# Reading a minibinder interface, mutation by mutation

The starting design is a minibinder of 66 residues that lays two helices against its target, a bacterial DUF6794 domain-containing protein.

Target sequence: MGTDKPQNIEEAVSIVIDAMLSDQKEHLRQIREEDLINEHFGFSLWVRNLLGHWVPPTPEGEGYNPAHPDDISGEITEMIWRRLQNED

Starting design: SSRLNRLKKKYKSFLYIMGPFIDENFINEMVEEIKNSDIPLSDSELEELREFLLEVLKEIKAEKAQ

A model of the two together, with the target as the first chain:
Amino acid sequence: MGTDKPQNIEEAVSIVIDAMLSDQKEHLRQIREEDLINEHFGFSLWVRNLLGHWVPPTPEGEGYNPAHPDDISGEITEMIWRRLQNED
Amino acid sequence: SSRLNRLKKKYKSFLYIMGPFIDENFINEMVEEIKNSDIPLSDSELEELREFLLEVLKEIKAEKAQ
């Protein structure tokens, strides 16, 4: 195993969830969906730092990777949030 | 209250919740991203935000230190 970089966004989500403490999960769970955009400079920045500004691998057949860490961390934040809503 | 005071309150709460994972470099990065965003803060307001959040971080670390 090399550096254990995630190979896809689902692995990245799992890494972030596994790093969160219970209080941090409860905090995110309580944010309303329309307010998730406001996490860009807080929780999503923490996600970017945790994952080393990770983006998924360049899609097959494309010469350039169109993904940006800001967008990816926002998507990860939303995916975690949705998972936390569904734990009940 | 002003936009600055709302940001101070929001990110103070964030720092207390995420405290174990936050350091001074993180706060500097947060303020730099806010500076480069569409949020209309002056340079002096950004400096005030930075100093406030760094002081909050010191308080959090002091509460956990031996």

All structures and binding effects here are model predictions, not experimental findings.

On the binder's first helix, I17, M18 and F21 gather around the target's Q24, with M18 and F21 also touching its W46. The binder's F14 rests against the target's G42 and F43, and K10 hydrogen-bonds to the backbone of the target's N38. On the second helix, F26 and E29 meet the target's L45, while E33 forms a salt bridge with its R48. The target's F41 is surrounded by the binder's Y11, M30, E33, I34, S37 and I39.

Each variant is built from and compared with the reference, the best design so far. Mutated positions are always the binder's.

## 1. Positions 11, 26 and 33

Do Y to H at position 11, F to V at position 26 and E to Y at position 33 give the target a stronger partner?

Prediction: No, a much weaker one.

The binder can no longer be placed reliably. The mutations shrink side chains that touched the target's F41, L45 and W46, and remove the charge that paired with its R48. Any of these could matter.

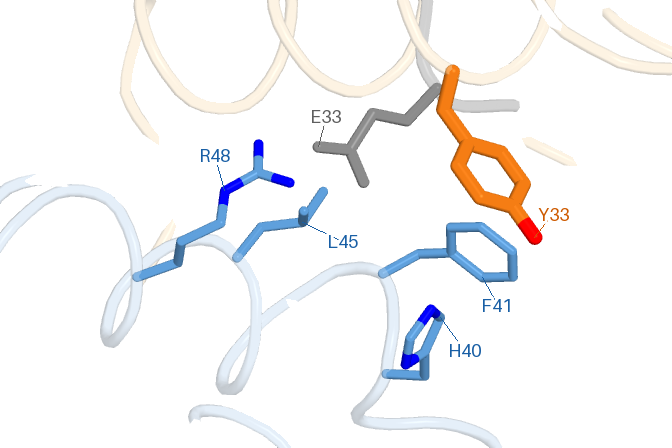
E to Y at position 33 near the target's H40, F41, L45 and R48, with the old side chain gray, the new one orange and target residues blue. These views use one predicted model apiece and draw its polar contacts as dashes; only those that persist from model to model count as bonds in the text.

## 2. Position 14

Does F to L at position 14 reduce affinity for the target?

Prediction: Yes, it reduces it sharply.

Phenylalanine lay over the target's G42 and F43; with leucine, no dependable arrangement emerges. Glycine has no side chain, so it leaves a surface that a broad, flat ring may cover better than branched leucine.

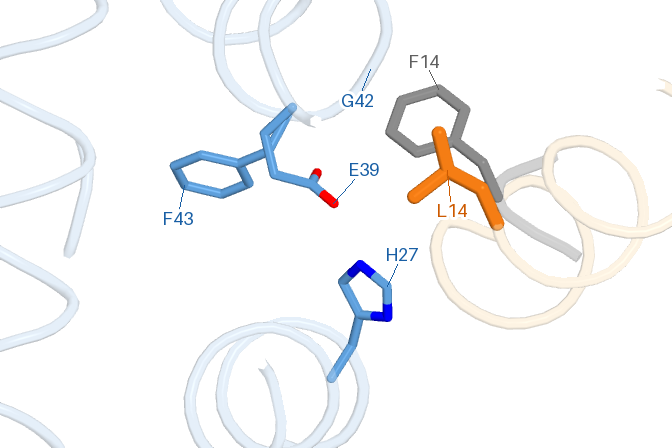
F to L at position 14, with the target's H27, E39, G42 and F43.

## 3. Position 11

With Y to T at position 11, would the complex be more or less stable?

Prediction: Far less stable.

Tyrosine leaned against the target's F41, and with threonine the binder's placement becomes uncertain. The short side chain probably cannot replace that aromatic contact.

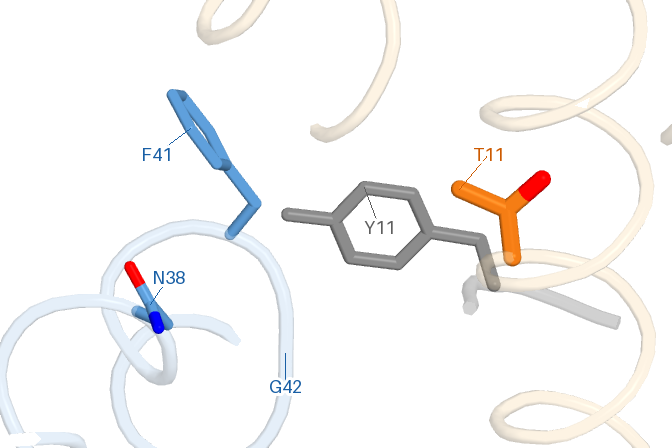
Y to T at position 11, with the target's N38, F41 and G42.

## 4. Positions 17, 18 and 21

Do I to A at position 17, M to S at position 18 and F to Q at position 21 leave binding unchanged?

Prediction: No, binding goes up, and this variant becomes the reference.

Alanine gives up isoleucine's contacts with the target's Q24, keeps H27 and adds D23. Serine loses methionine's contact with the target's W46 but hydrogen-bonds to Q24. Glutamine still touches the target's L21 and W46, and adds hydrogen bonds to Q24, W46 and the A19 backbone.

Elsewhere, the binder's Y11 gains the target's G42 and a hydrogen bond to the N38 backbone, and the binder's P20 meets the target's L21. Less bulk may let the helix settle better, though this variant cannot apportion the credit.

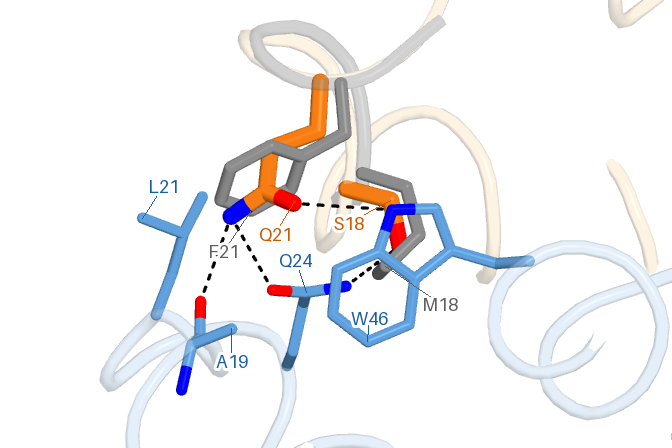
F to Q at position 21 and M to S at position 18, with the target's A19, L21, Q24 and W46.

## 5. Position 21

Does Q to W at position 21 make this a weaker binder?

Prediction: Yes, much weaker.

Glutamine fitted among the target's A19, L21, Q24 and W46, whereas the tryptophan variant finds no convincing fit. Since the site has also accommodated phenylalanine, the larger double ring may simply be too big.

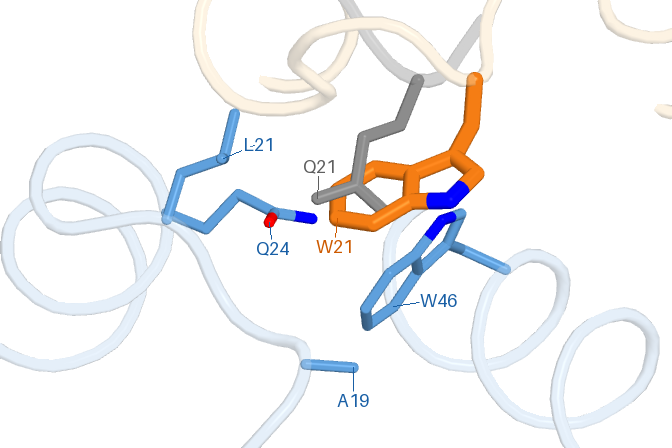
Q to W at position 21, overlaid on the earlier design's pose, with the target's A19, L21, Q24 and W46.

## 6. Position 14

Does F to H at position 14 offer the target a stronger partner than the reference?

Prediction: No, a far weaker one.

The model again cannot seat the binder with confidence. Histidine keeps a flat ring at the position facing the target's G42 and F43, but a smaller, more polar one. Taken with leucine, this suggests that both ring shape and nonpolar surface matter.

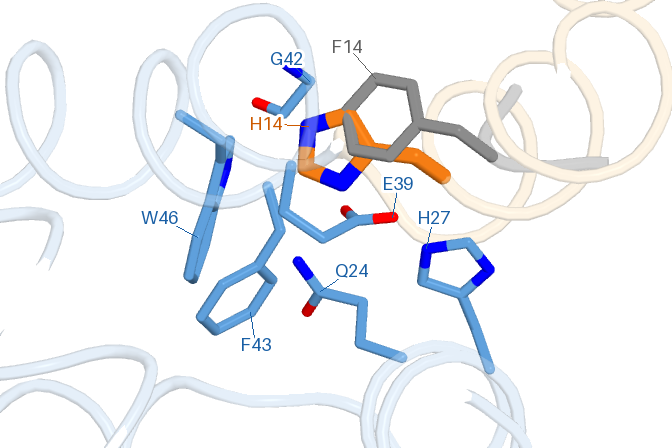
F to H at position 14, with the target's Q24, H27, E39, G42, F43 and W46.

## 7. Position 30

Does M to S at position 30 lower the binder's affinity?

Prediction: Yes, it lowers it.

In the reference, methionine touches the target's L45. Serine trades this for a hydrogen bond to the backbone of the target's F41. The binder's Y11 shifts its hydrogen bond from the target's N38 to F41 and loses G42, which the binder's F26 now touches. The new contacts apparently do not repay the lost nonpolar packing.

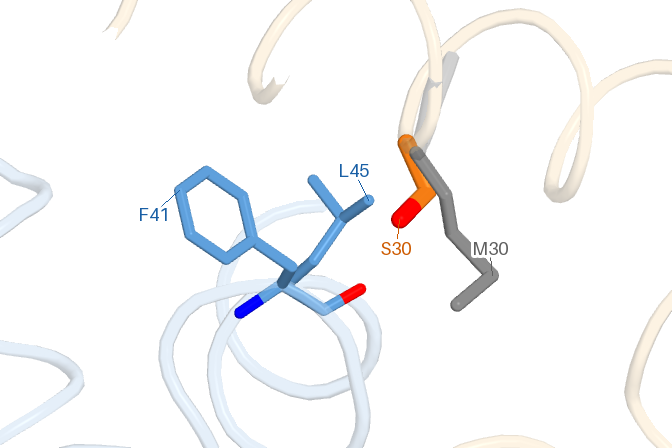
M to S at position 30, with the target's F41 and L45.

## 8. Positions 10, 14 and 29

If K to L at position 10, F to N at position 14 and E to G at position 29 went in, would the complex be more or less stable?

Prediction: Much less stable.

No trustworthy complex is found. The old side chains met the target's N38, G42, F43, L45 and N49. Losing the binder's F14 is a plausible cause given the earlier variants, but glycine could also loosen the second helix.

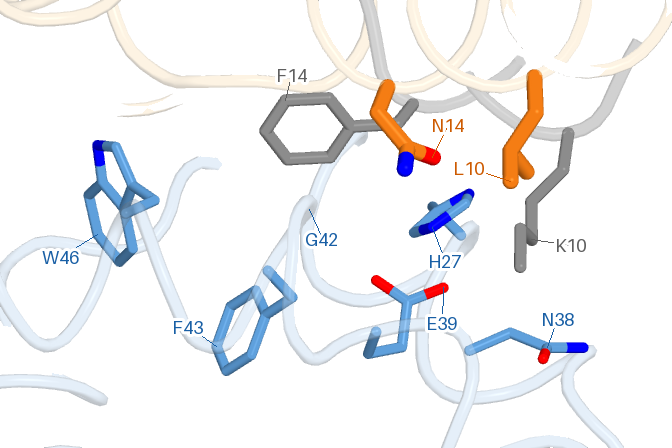
F to N at position 14 and K to L at position 10, with the target's H27, N38, E39, G42, F43 and W46.

## 9. Position 33

Does E to W at position 33 leave binding as it is?

Prediction: No, binding drops steeply.

Glutamate touched the target's F41 and paired with R48, despite lying near the like-charged D70. Tryptophan spreads across the target's H40, F41, L45, R48 and D70, and the binder's E29 takes up a salt bridge with R48. Wider contact does not help, perhaps because a bulky neutral ring suits these charged neighbors poorly.

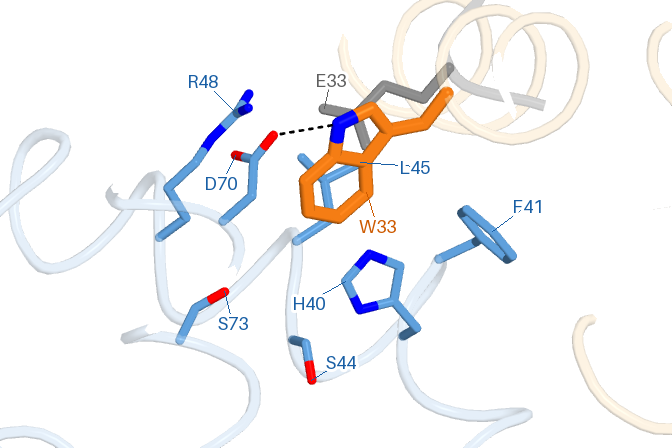
E to W at position 33, with the target's H40, F41, S44, L45, R48, D70 and S73.

## 10. Positions 13, 33 and 39

Do S to N at position 13, E to I at position 33 and I to Y at position 39 weaken the binder?

Prediction: Yes, considerably.

Position 13 only grazes the target's H27, before and after. Isoleucine at 33 touches the target's F41 and L45 but cannot pair with R48. Tyrosine at 39 loses the old contact with the target's F41 and finds no lasting replacement. Either loss could contribute.

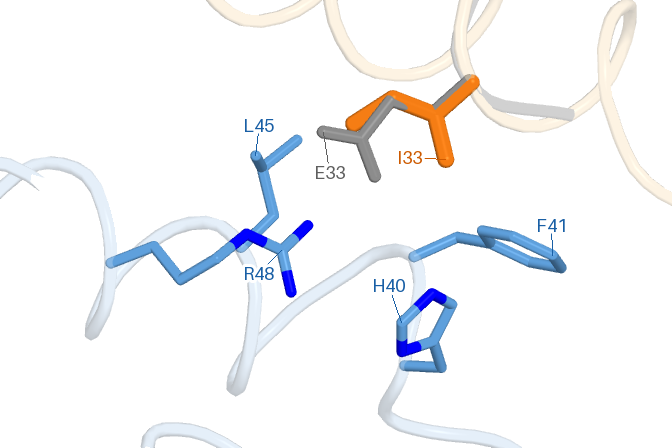
E to I at position 33, with the target's H40, F41, L45 and R48.

## 11. Position 33

Does E to T at position 33 give the target a stronger partner?

Prediction: No, a weaker one.

Threonine keeps the contact with the target's F41 but loses the salt bridge to R48. Both a small and a large neutral replacement now fall short, suggesting that glutamate's charge is useful here.

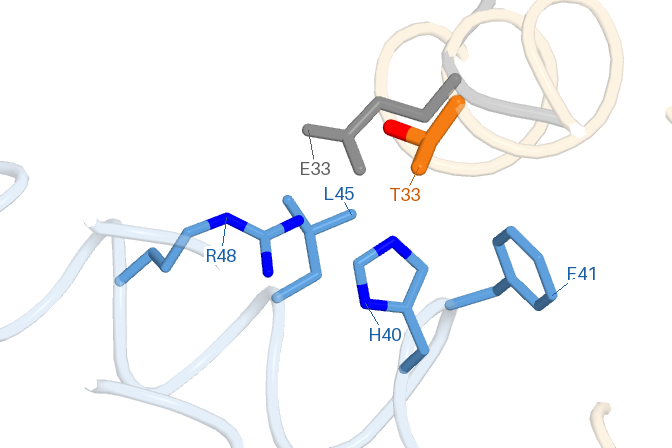
E to T at position 33, with the target's H40, F41, L45 and R48.

## 12. Position 21

Does Q to F at position 21 reduce affinity?

Prediction: No, it raises it, and this variant is the new reference.

The original phenylalanine returns, exchanging glutamine's hydrogen bonds for ring contacts with the target's L21, Q24 and W46. It probably fills this partly nonpolar site better without tryptophan's bulk. Only the binder's A17 and S18 now differ from the start, so the earlier gain traces to that pair, though not to either individually.

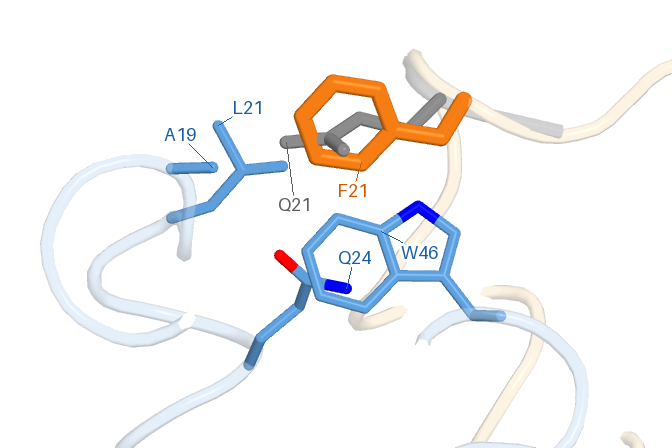
Q to F at position 21, with the target's A19, L21, Q24 and W46.

## 13. Positions 10, 26 and 33

Would K to Y at position 10, F to Y at position 26 and E to D at position 33 make the complex more or less stable?

Prediction: Far less stable.

Tyrosine at 10 keeps the target's N38, adds I31 and hydrogen-bonds to E39. Tyrosine at 26 keeps the target's L45 and W46 and adds hydrogen bonds to its backbone. Aspartate preserves the salt bridge to the target's R48. Although the binder's Y11 loses the target's G42, the contacts do not explain so large a drop.

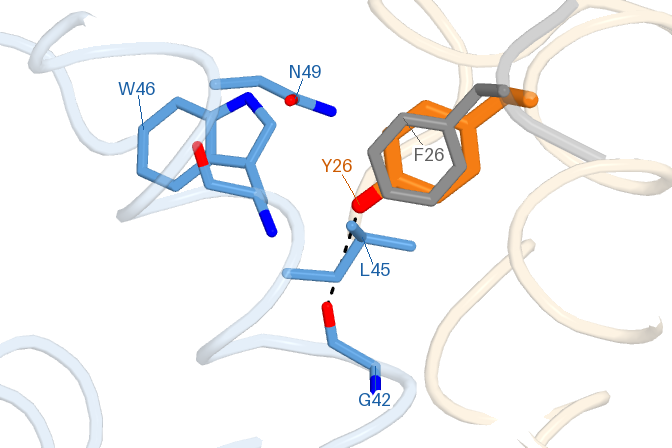
F to Y at position 26, with the target's G42, L45, W46 and N49.

## 14. Position 34

Does I to V at position 34 leave binding unchanged?

Prediction: No, binding falls sharply.

Isoleucine sat against the target's F41, and with valine the binder's position is unresolved. Just one carbon is removed, which hints at a tight fit, either against that ring or within the binder itself.

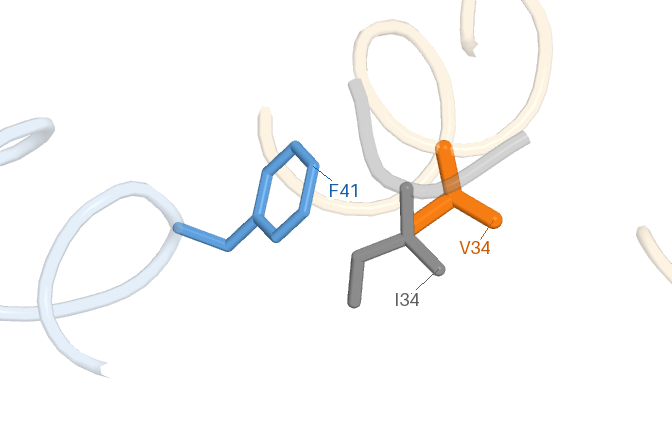
I to V at position 34, with the target's F41.

## 15. Position 10

Does K to R at position 10 make this a weaker binder?

Prediction: No, a stronger one, which takes over as the reference.

Both side chains lie against the target's N38, so the contacts do not account for the gain. Arginine's broader charged tip may suit the target's nearby acidic D35 and E39, but no salt bridge appears.

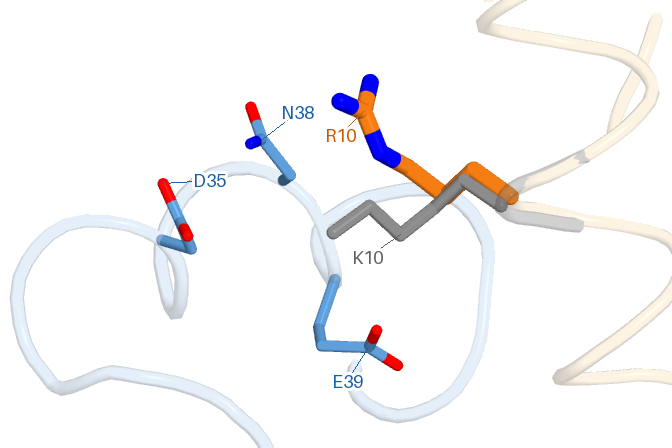
K to R at position 10, with the target's D35, N38 and E39.

## 16. Position 14

Does F to V at position 14 give the target a stronger partner?

Prediction: No, a much weaker one.

As with the other replacements here, the binder cannot be docked with any certainty. Valine is nonpolar, but probably too short to cover the target's G42 and F43 as the ring does.

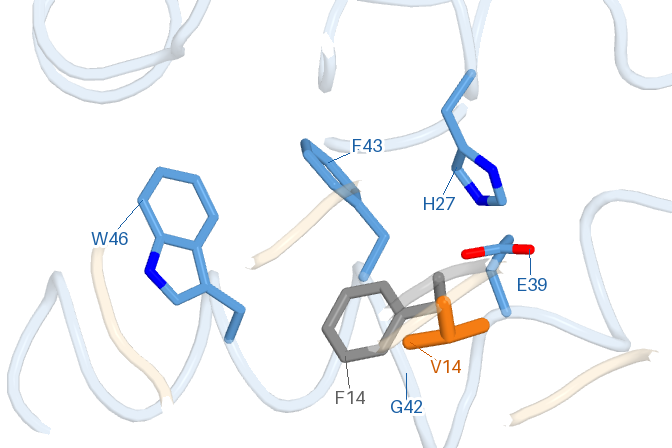
F to V at position 14, overlaid on the earlier design's pose, with the target's H27, E39, G42, F43 and W46.

## The resulting design

The best design overall is variant 15, carrying K to R at position 10, I to A at position 17 and M to S at position 18. It is predicted to bind far better than the start, with a confidently modelled interface.

Final sequence: SSRLNRLKKRYKSFLYASGPFIDENFINEMVEEIKNSDIPLSDSELEELREFLLEVLKEIKAEKAQ

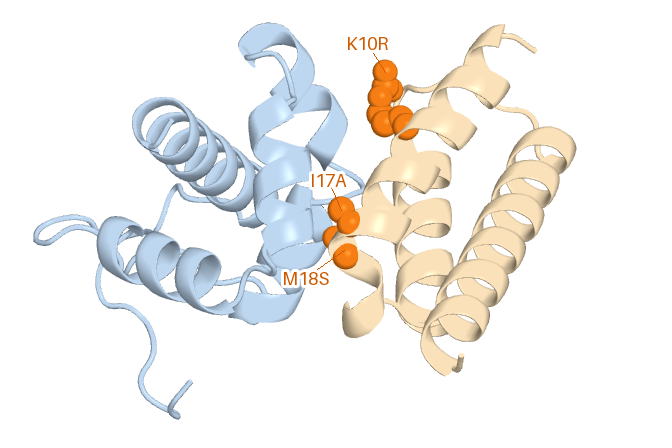
The whole final complex, with the target pale blue, the binder pale orange and side chains that differ from the start as orange spheres.

## What this target wants

The predictions favor a close nonpolar fit along the target's F41, G42, F43, L45 and W46. On the binder, that means tyrosine at 11, phenylalanine at 14 and 21, methionine at 30 and isoleucine at 34. The binder's F26 and I39 also line this surface, but are never mutated alone.

Around that patch, the predictions favor the small pair A17 and S18 facing the target's D23, Q24 and H27, arginine at 10 beside the target's N38, and glutamate at 33 to pair with its R48.

They argue against smaller side chains at binder positions 11, 14, 30 and 34, tryptophan at 21, and neutral residues at 33. Extra contacts or hydrogen bonds alone are a poor guide to predicted binding.